# Substitutions in a minibinder against a GNAT family acetyltransferase

An arginine stands on a helix of our target, facing both a glutamate and a lysine of the starting binder, with a run of leucines just beyond it. The target is a GNAT family acetyltransferase from Bacillales, and the binder has 75 residues. Every structure and binding outcome here is computed, not measured.

Target sequence: MKITLEMAVASDAAAILAMQKSAFLPLLKKYQDSATNPANETLERVLGRISGPGSFYYKIMAQEKMVGAIRIKSDRDCQFWVSPLFVDPLFQGLGIAGRAMKLTELLHAEAATWELATILEEEGNCRFYEKLGYRTTGVSEQLNDRATLGYFKKIATGVDK

Starting binder: MSRAELLFKMIKRALKNAYRGKRKSKEYKELMRSLKYQYYHKEDIIKVEFPYEGKRITVRFDLKKEKITIEESDL

This is the structural model for those sequences.
């Protein structure tokens, strides 16, 4: 199955938002992390991420159909933050998110580090990132009695042995 | 440096990073020796295509729209 990353444009924002809400709603229900959960995203915020400086929002295409999205944001010292990453619930379990992560990292070789945060109690997601070479930084933030937000980092190859 | 050269240098750096610990392999050496970009004048598009991890990777940069795409497909 062919996977393509395409830059999002403003006219994509509504479809991206709808899929983002669908993809994250189950986690919001499970962990009740209302302040940080991407299911609570707004259209204005998606539009800003599509057009904002240092922000690269990609649609994940399977053939010619959008099946997910990945957005990264560059910061000081070539630090790249991944937020959000999601796949349409109907297309999950097919390895698409991992392929998109690898393609994104390949496309942005200027990155010194790749960083993200995810709920530690959602162990499958943690294992997913660990298989891609991410490791916990040891920094975490308890969101509530159900959910702890953990920070993960991958040092880009050739940076800091 | 032209936009084509910048894209190409970025891809070469990415491949070098991806083959860390494997840069003496025949696969890596042949890849880096054969790697090139193609410029399509009518479309104003730069393309770099290469095999990676058993797949075909195609990177396109549309110079008019300033858009980049990266595609993974079967060999």
């Amino acid at each position: 199955m062919k996977i393509t990353l395409e830059m999002a444009v403003a006219s994509d924002a509504a479809a991206i938002l709808a899929m983002q809400k669908s993809a994250f709603l189950p986690l919001l229900k499970k962990y009740q992390d209302s302040a940080t959960n991407p299911a609570n995203e707004t259209l204005e915020r998606v539009l800003g991420r599509i057009s904002g400086p240092g922000s690269f929002y990609y649609k994940i295409m399977a053939q010619e159909k959008m099946v997910g999205a990945i957005r990264i944001k560059s910061d000081r010292d070539c630090q790249f933050w991944v937020s959000p990453l999601f796949v349409d619930p109907l297309f999950q379990g097919l390895g698409i998110a991992g392929r998109a992560m690898k393609l994104t990292e390949l496309l942005h070789a200027e990155a010194a580090t790749w960083e993200l945060a995810t709920i530690l109690e959602e162990e499958g997601n943690c294992r997913f990132y660990e298989k891609l070479g991410y490791r916990t930084t040891g920094v975490s933030e308890q969101l509530n009695d159900r959910a702890t937000l953990g920070y993960f980092k991958k040092i880009a190859t050739g940076v800091d042995k | 440096m032209s936009r084509a050269e910048l894209l190409f240098k970025m891809i070469k750096r990415a491949l070098k990073n991806a083959y860390r610990g494997k840069r003496k392999s025949k696969e890596y050496k042949e890849l880096m020796r054969s790697l090139k970009y193609q410029y399509y004048h009518k479309e104003d598009i730069i393309k770099v295509e290469f095999p990676y991890e058993g797949k075909r990777i195609t990177v396109r940069f549309d110079l008019k729209k300033e858009k980049i795409t990266i595609e993974e497909s079967d060999l």

That arginine is the target's R99. The binder's third strand pairs with the target's backbone at I3 and L5, while its first helix reaches the target's L106 and L107. We compare each variant with the parent sequence, the best so far.

## M10I+S73D

M10I+S73D ranks about level with the parent sequence. In helix 1, isoleucine gives up methionine's packing against the target's L107. At the end of strand 3, aspartate touches the target's K2 as serine does, without forming a salt bridge.

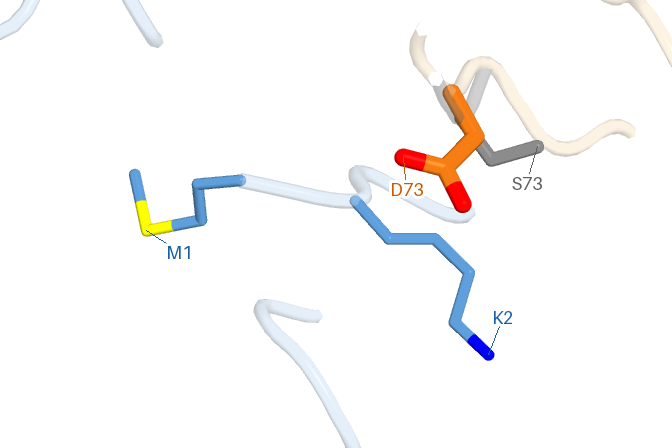
S73D beside the target's M1 and K2, with the old side chain gray, the new one orange and target residues blue. Here and below, any dashes link polar atoms that lie close in one sampled model; a bond that most other predictions lack is treated as absent in the text.

## N17Q+I57W

With N17Q+I57W, predicted affinity falls sharply. In the parent sequence, N17 of helix 1 hydrogen-bonds to the target's T157, and I57 of strand 2 grazes the target's L103 and L106. Both replacements are larger, but the variant cannot be placed reliably, and we cannot separate their effects.

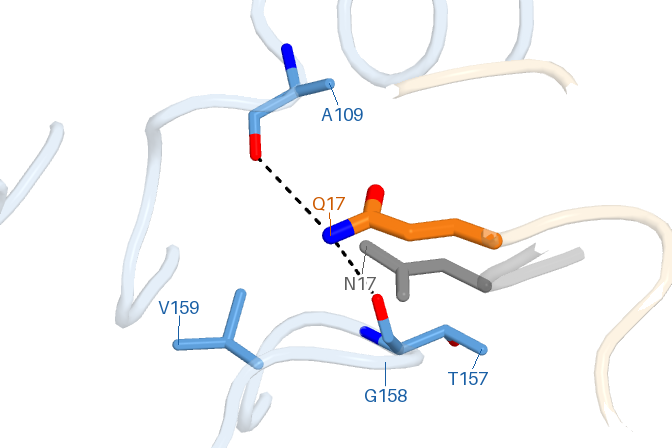
N17Q with the target's A109, T157, G158 and V159.

## T69I

T69I ranks far worse. Threonine here in strand 3 rests against the target's E6, whereas isoleucine yields no trustworthy complex. A larger, wholly nonpolar side chain may be a poor neighbor for that glutamate.

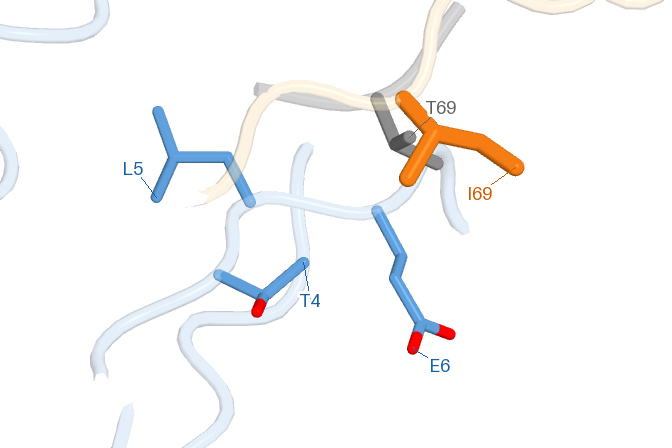
T69I, laid onto the earlier design's pose, with the target's T4, L5 and E6.

## I57E

Predicted affinity falls steeply with I57E. Isoleucine lies at the edge of the target's L103 and L106; with glutamate, the binding arrangement becomes uncertain. A charge probably suits neither those leucines nor the binder's own packing.

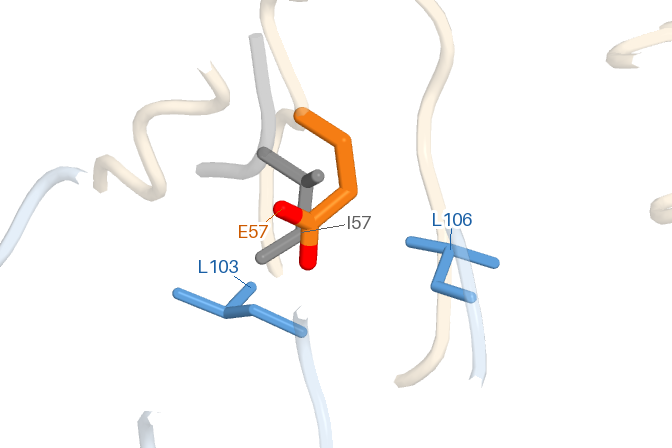
I57E near the target's L103 and L106.

## T69S

T69S ranks better and becomes the parent sequence. Serine touches the target's E6 just as threonine does, so the contacts don't explain the gain. Recalling the isoleucine result, we can infer a preference for something small and polar.

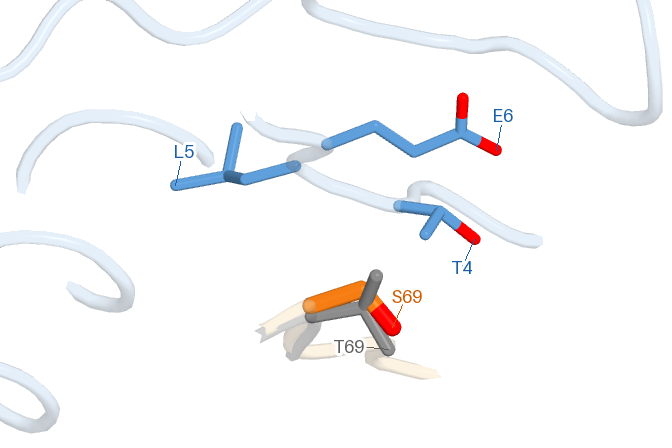
T69S beside the target's T4, L5 and E6.

## A14E

For A14E, the ranking is far worse. This helix 1 alanine lightly brushes the target's L106 and A109, while glutamate hydrogen-bonds to the target's T157 instead. A negative charge near the leucine surface may cost more than that bond returns.

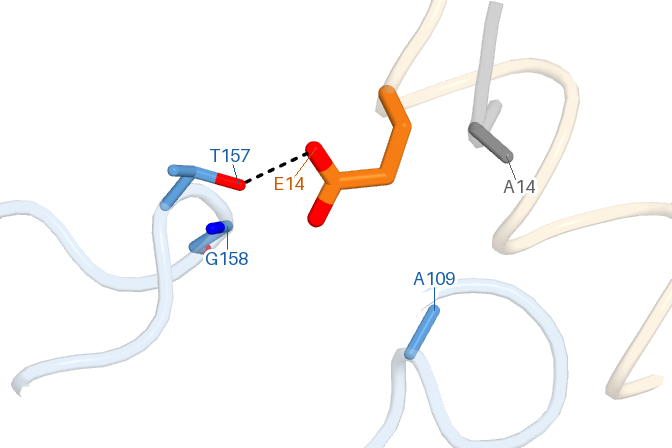
A14E with the target's A109, T157 and G158, the old binder laid onto the new pose.

## L7F+Y37E

With L7F+Y37E, predicted affinity rises sharply, and both substitutions enter the parent sequence. In helix 1, leucine has no lasting target contact, but phenylalanine packs against the target's M7, a natural partner for an aromatic ring. Position 37, in helix 2, stays clear of the target either way.

The binder's M10 and R13 also gain contacts with the target's H108 and E110, respectively, and its R20 hydrogen-bonds to the target's T157 backbone. The ring is a tempting explanation, but neither substitution is tested alone.

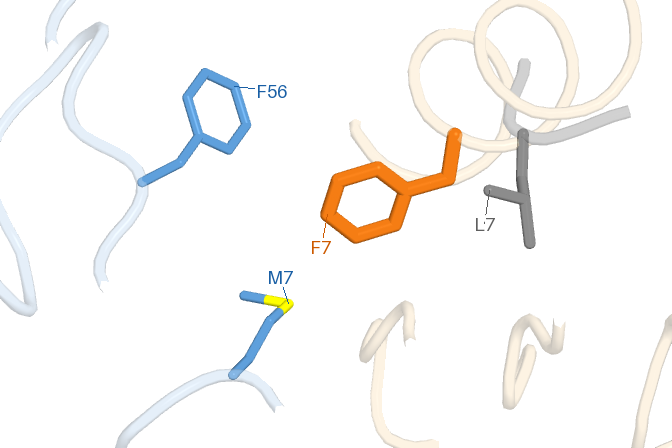
L7F with the target's M7 and F56, the old binder laid onto the new pose.

## R3K+E49S

R3K+E49S leaves predicted affinity essentially unchanged. In helix 1, lysine loses arginine's faint touch on the target's M7, and position 49 in strand 1 has no stable target contact before or after. Both look peripheral.

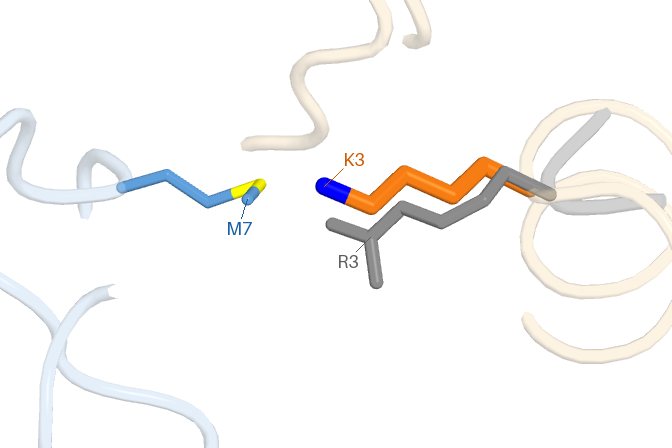
R3K near the target's M7.

## F8L+A14T

F8L+A14T ranks much like the parent sequence. Neither residue at binder position 8 engages the target. Threonine goes beyond alanine's light touch, packing on the target's L106 and hydrogen-bonding to the backbone there and at L107. The binder's F50 loses L106, however, perhaps offsetting this.

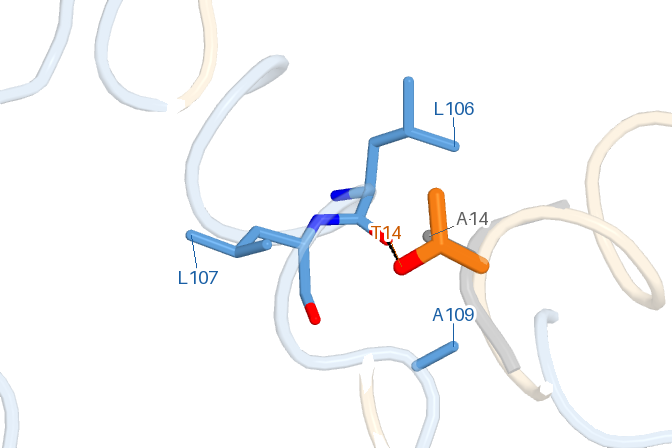
A14T with the target's L106, L107 and A109.

## A14R+A18L

Predicted affinity holds about steady with A14R+A18L. Arginine packs on the target's L106 and A109 and hydrogen-bonds to the backbone of E105 and L106. One helical turn along, leucine loses alanine's slight contact with that same L106. The binder also gives up F7's packing, R20's hydrogen bond and a salt bridge from R23 to the target's D160, so this looks like a trade.

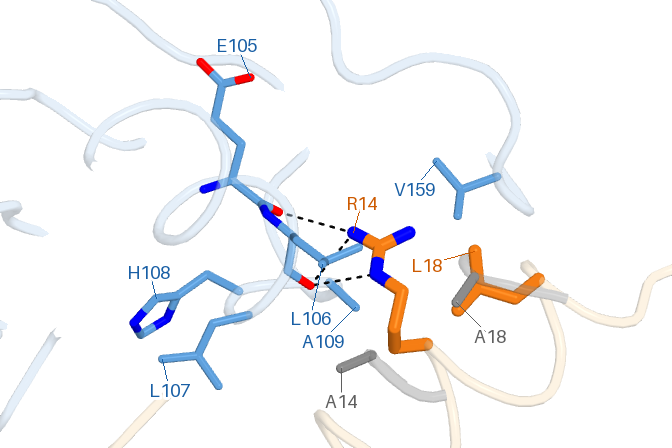
A14R+A18L with the target's E105, L106, L107, H108, A109 and V159.

## R20Q+E66T

R20Q+E66T makes little difference to the ranking. In the loop after helix 1, glutamine loses arginine's hydrogen bond to the target's T157 backbone, suggesting the bond is dispensable. In strand 3, threonine only skims the target's M7, as glutamate does.

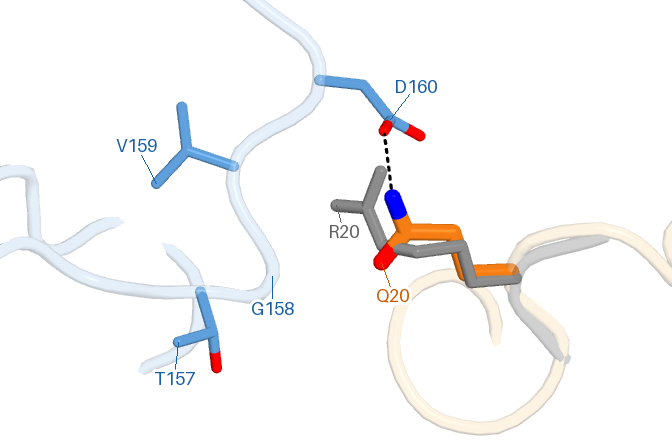
R20Q with the target's T157, G158, V159 and D160.

## R20K+I68D

R20K+I68D ranks far worse. Lysine also loses the bond to the target's T157. In strand 3, aspartate swaps isoleucine's packing on the target's M7 and L107 for hydrogen bonds to the M7 backbone and Y58. Since the previous variant tolerates losing R20, a charge in this hydrophobic patch is the likelier cause, though it is not isolated.

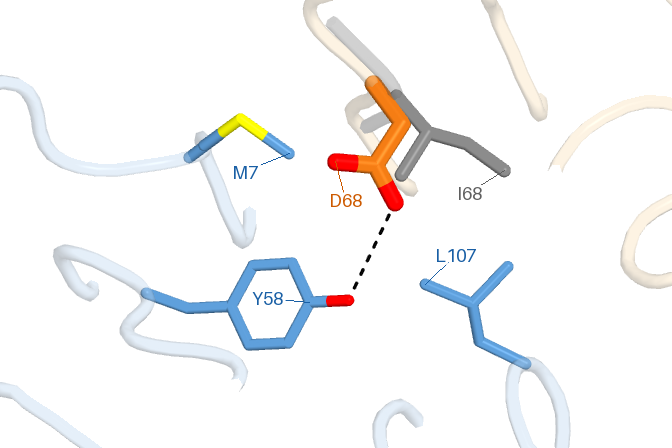
I68D with the target's M7, Y58 and L107.

## M10Y

Predicted affinity falls with M10Y. Methionine packs on the target's L107 and H108. Tyrosine keeps H108, reaches the target's F56 and E110 and hydrogen-bonds to the latter, but leaves L107. The variant with isoleucine also loses L107 without penalty, so the ring's bulk may be the problem.

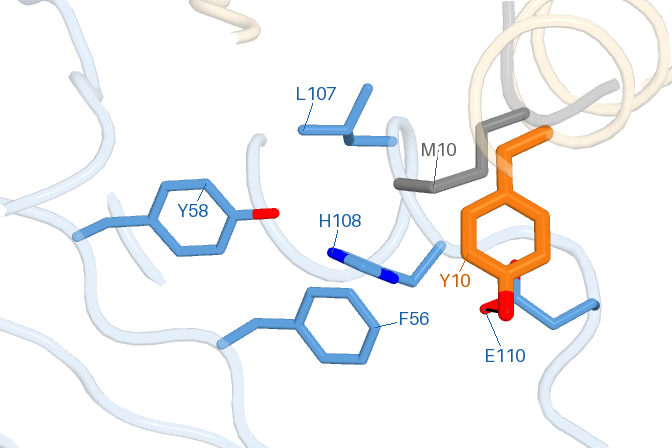
M10Y with the target's F56, Y58, L107, H108 and E110.

## A14F+K36R

A14F+K36R ranks worse. Phenylalanine packs on the target's L106, which alanine only brushes, while the binder's F50 and I70 both lose that leucine. Position 36, in helix 2, makes no lasting target contact either way. The ring may crowd its neighbors, though the substitutions are tested only together.

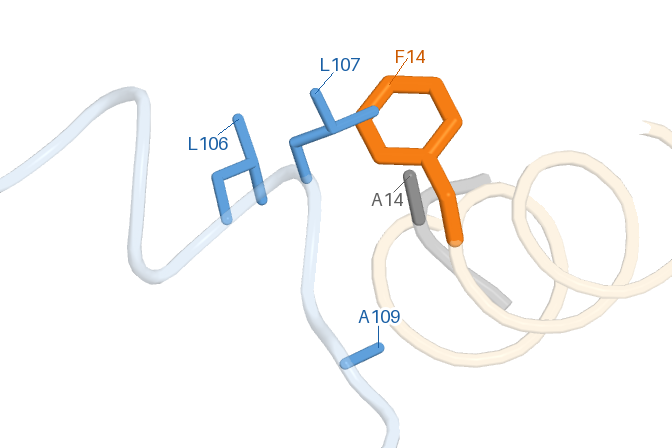
A14F with the target's L106, L107 and A109.

## A14V

With A14V, predicted affinity scarcely moves. Valine turns alanine's glancing contacts with the target's L106 and L107 into real packing, but the binder's F50 again loses L106. One hydrophobic contact seems to replace another.

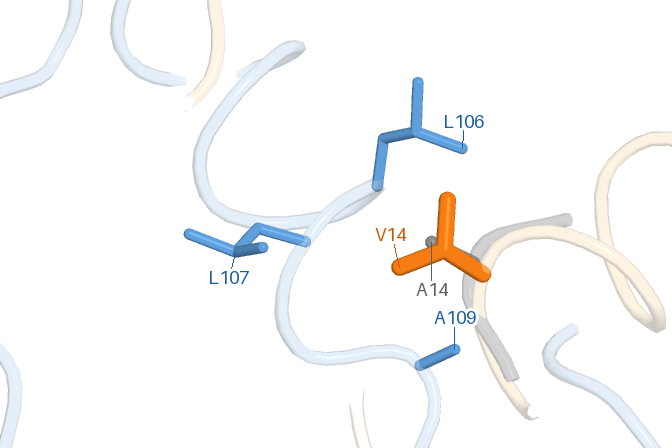
A14V with the target's L106, L107 and A109.

## L31T

L31T ranks on a par with the parent sequence. Neither leucine nor threonine at this helix 2 position holds a target contact, which fits the lack of change.

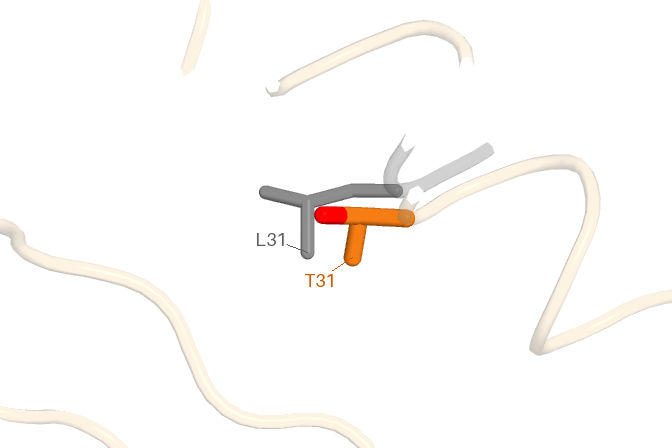
L31T, with no target residue close enough to be drawn.

## What this target wants

The best design carries L7F+Y37E+T69S. It ranks far better than the start, and its interface is predicted with confidence.

Final binder: MSRAELFFKMIKRALKNAYRGKRKSKEYKELMRSLKEQYYHKEDIIKVEFPYEGKRITVRFDLKKEKISIEESDL

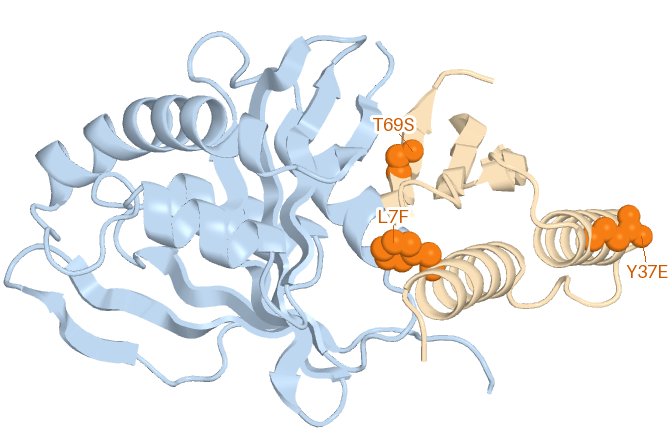
The whole final complex, target pale blue and binder pale orange, with side chains that differ from the start as orange spheres.

The predictions favor a paired strand backed by hydrophobic packing. The binder's I70 and E72 make backbone hydrogen bonds to the target's L5 and I3, while its E71 and E72 form salt bridges with the target's K2 and R99. The binder's I68 and I70 cover the target's M7, L5 and helical leucines, with binder residues F50, Y52 and I57 gathering around the target's L106.

Elsewhere on the binder, the predictions favor small, polar serine at 69, flexible methionine over tyrosine at 10 and, tentatively, phenylalanine at 7 against the target's M7. Position 14 tolerates alanine, valine, threonine or arginine, with no gain from the extra contacts.

They disfavor isoleucine at 69, glutamate at 14 or 57, and probably aspartate at 68 and phenylalanine at 14. Above all, they favor keeping negative charge away from the target's leucine patch, even when it brings a new hydrogen bond.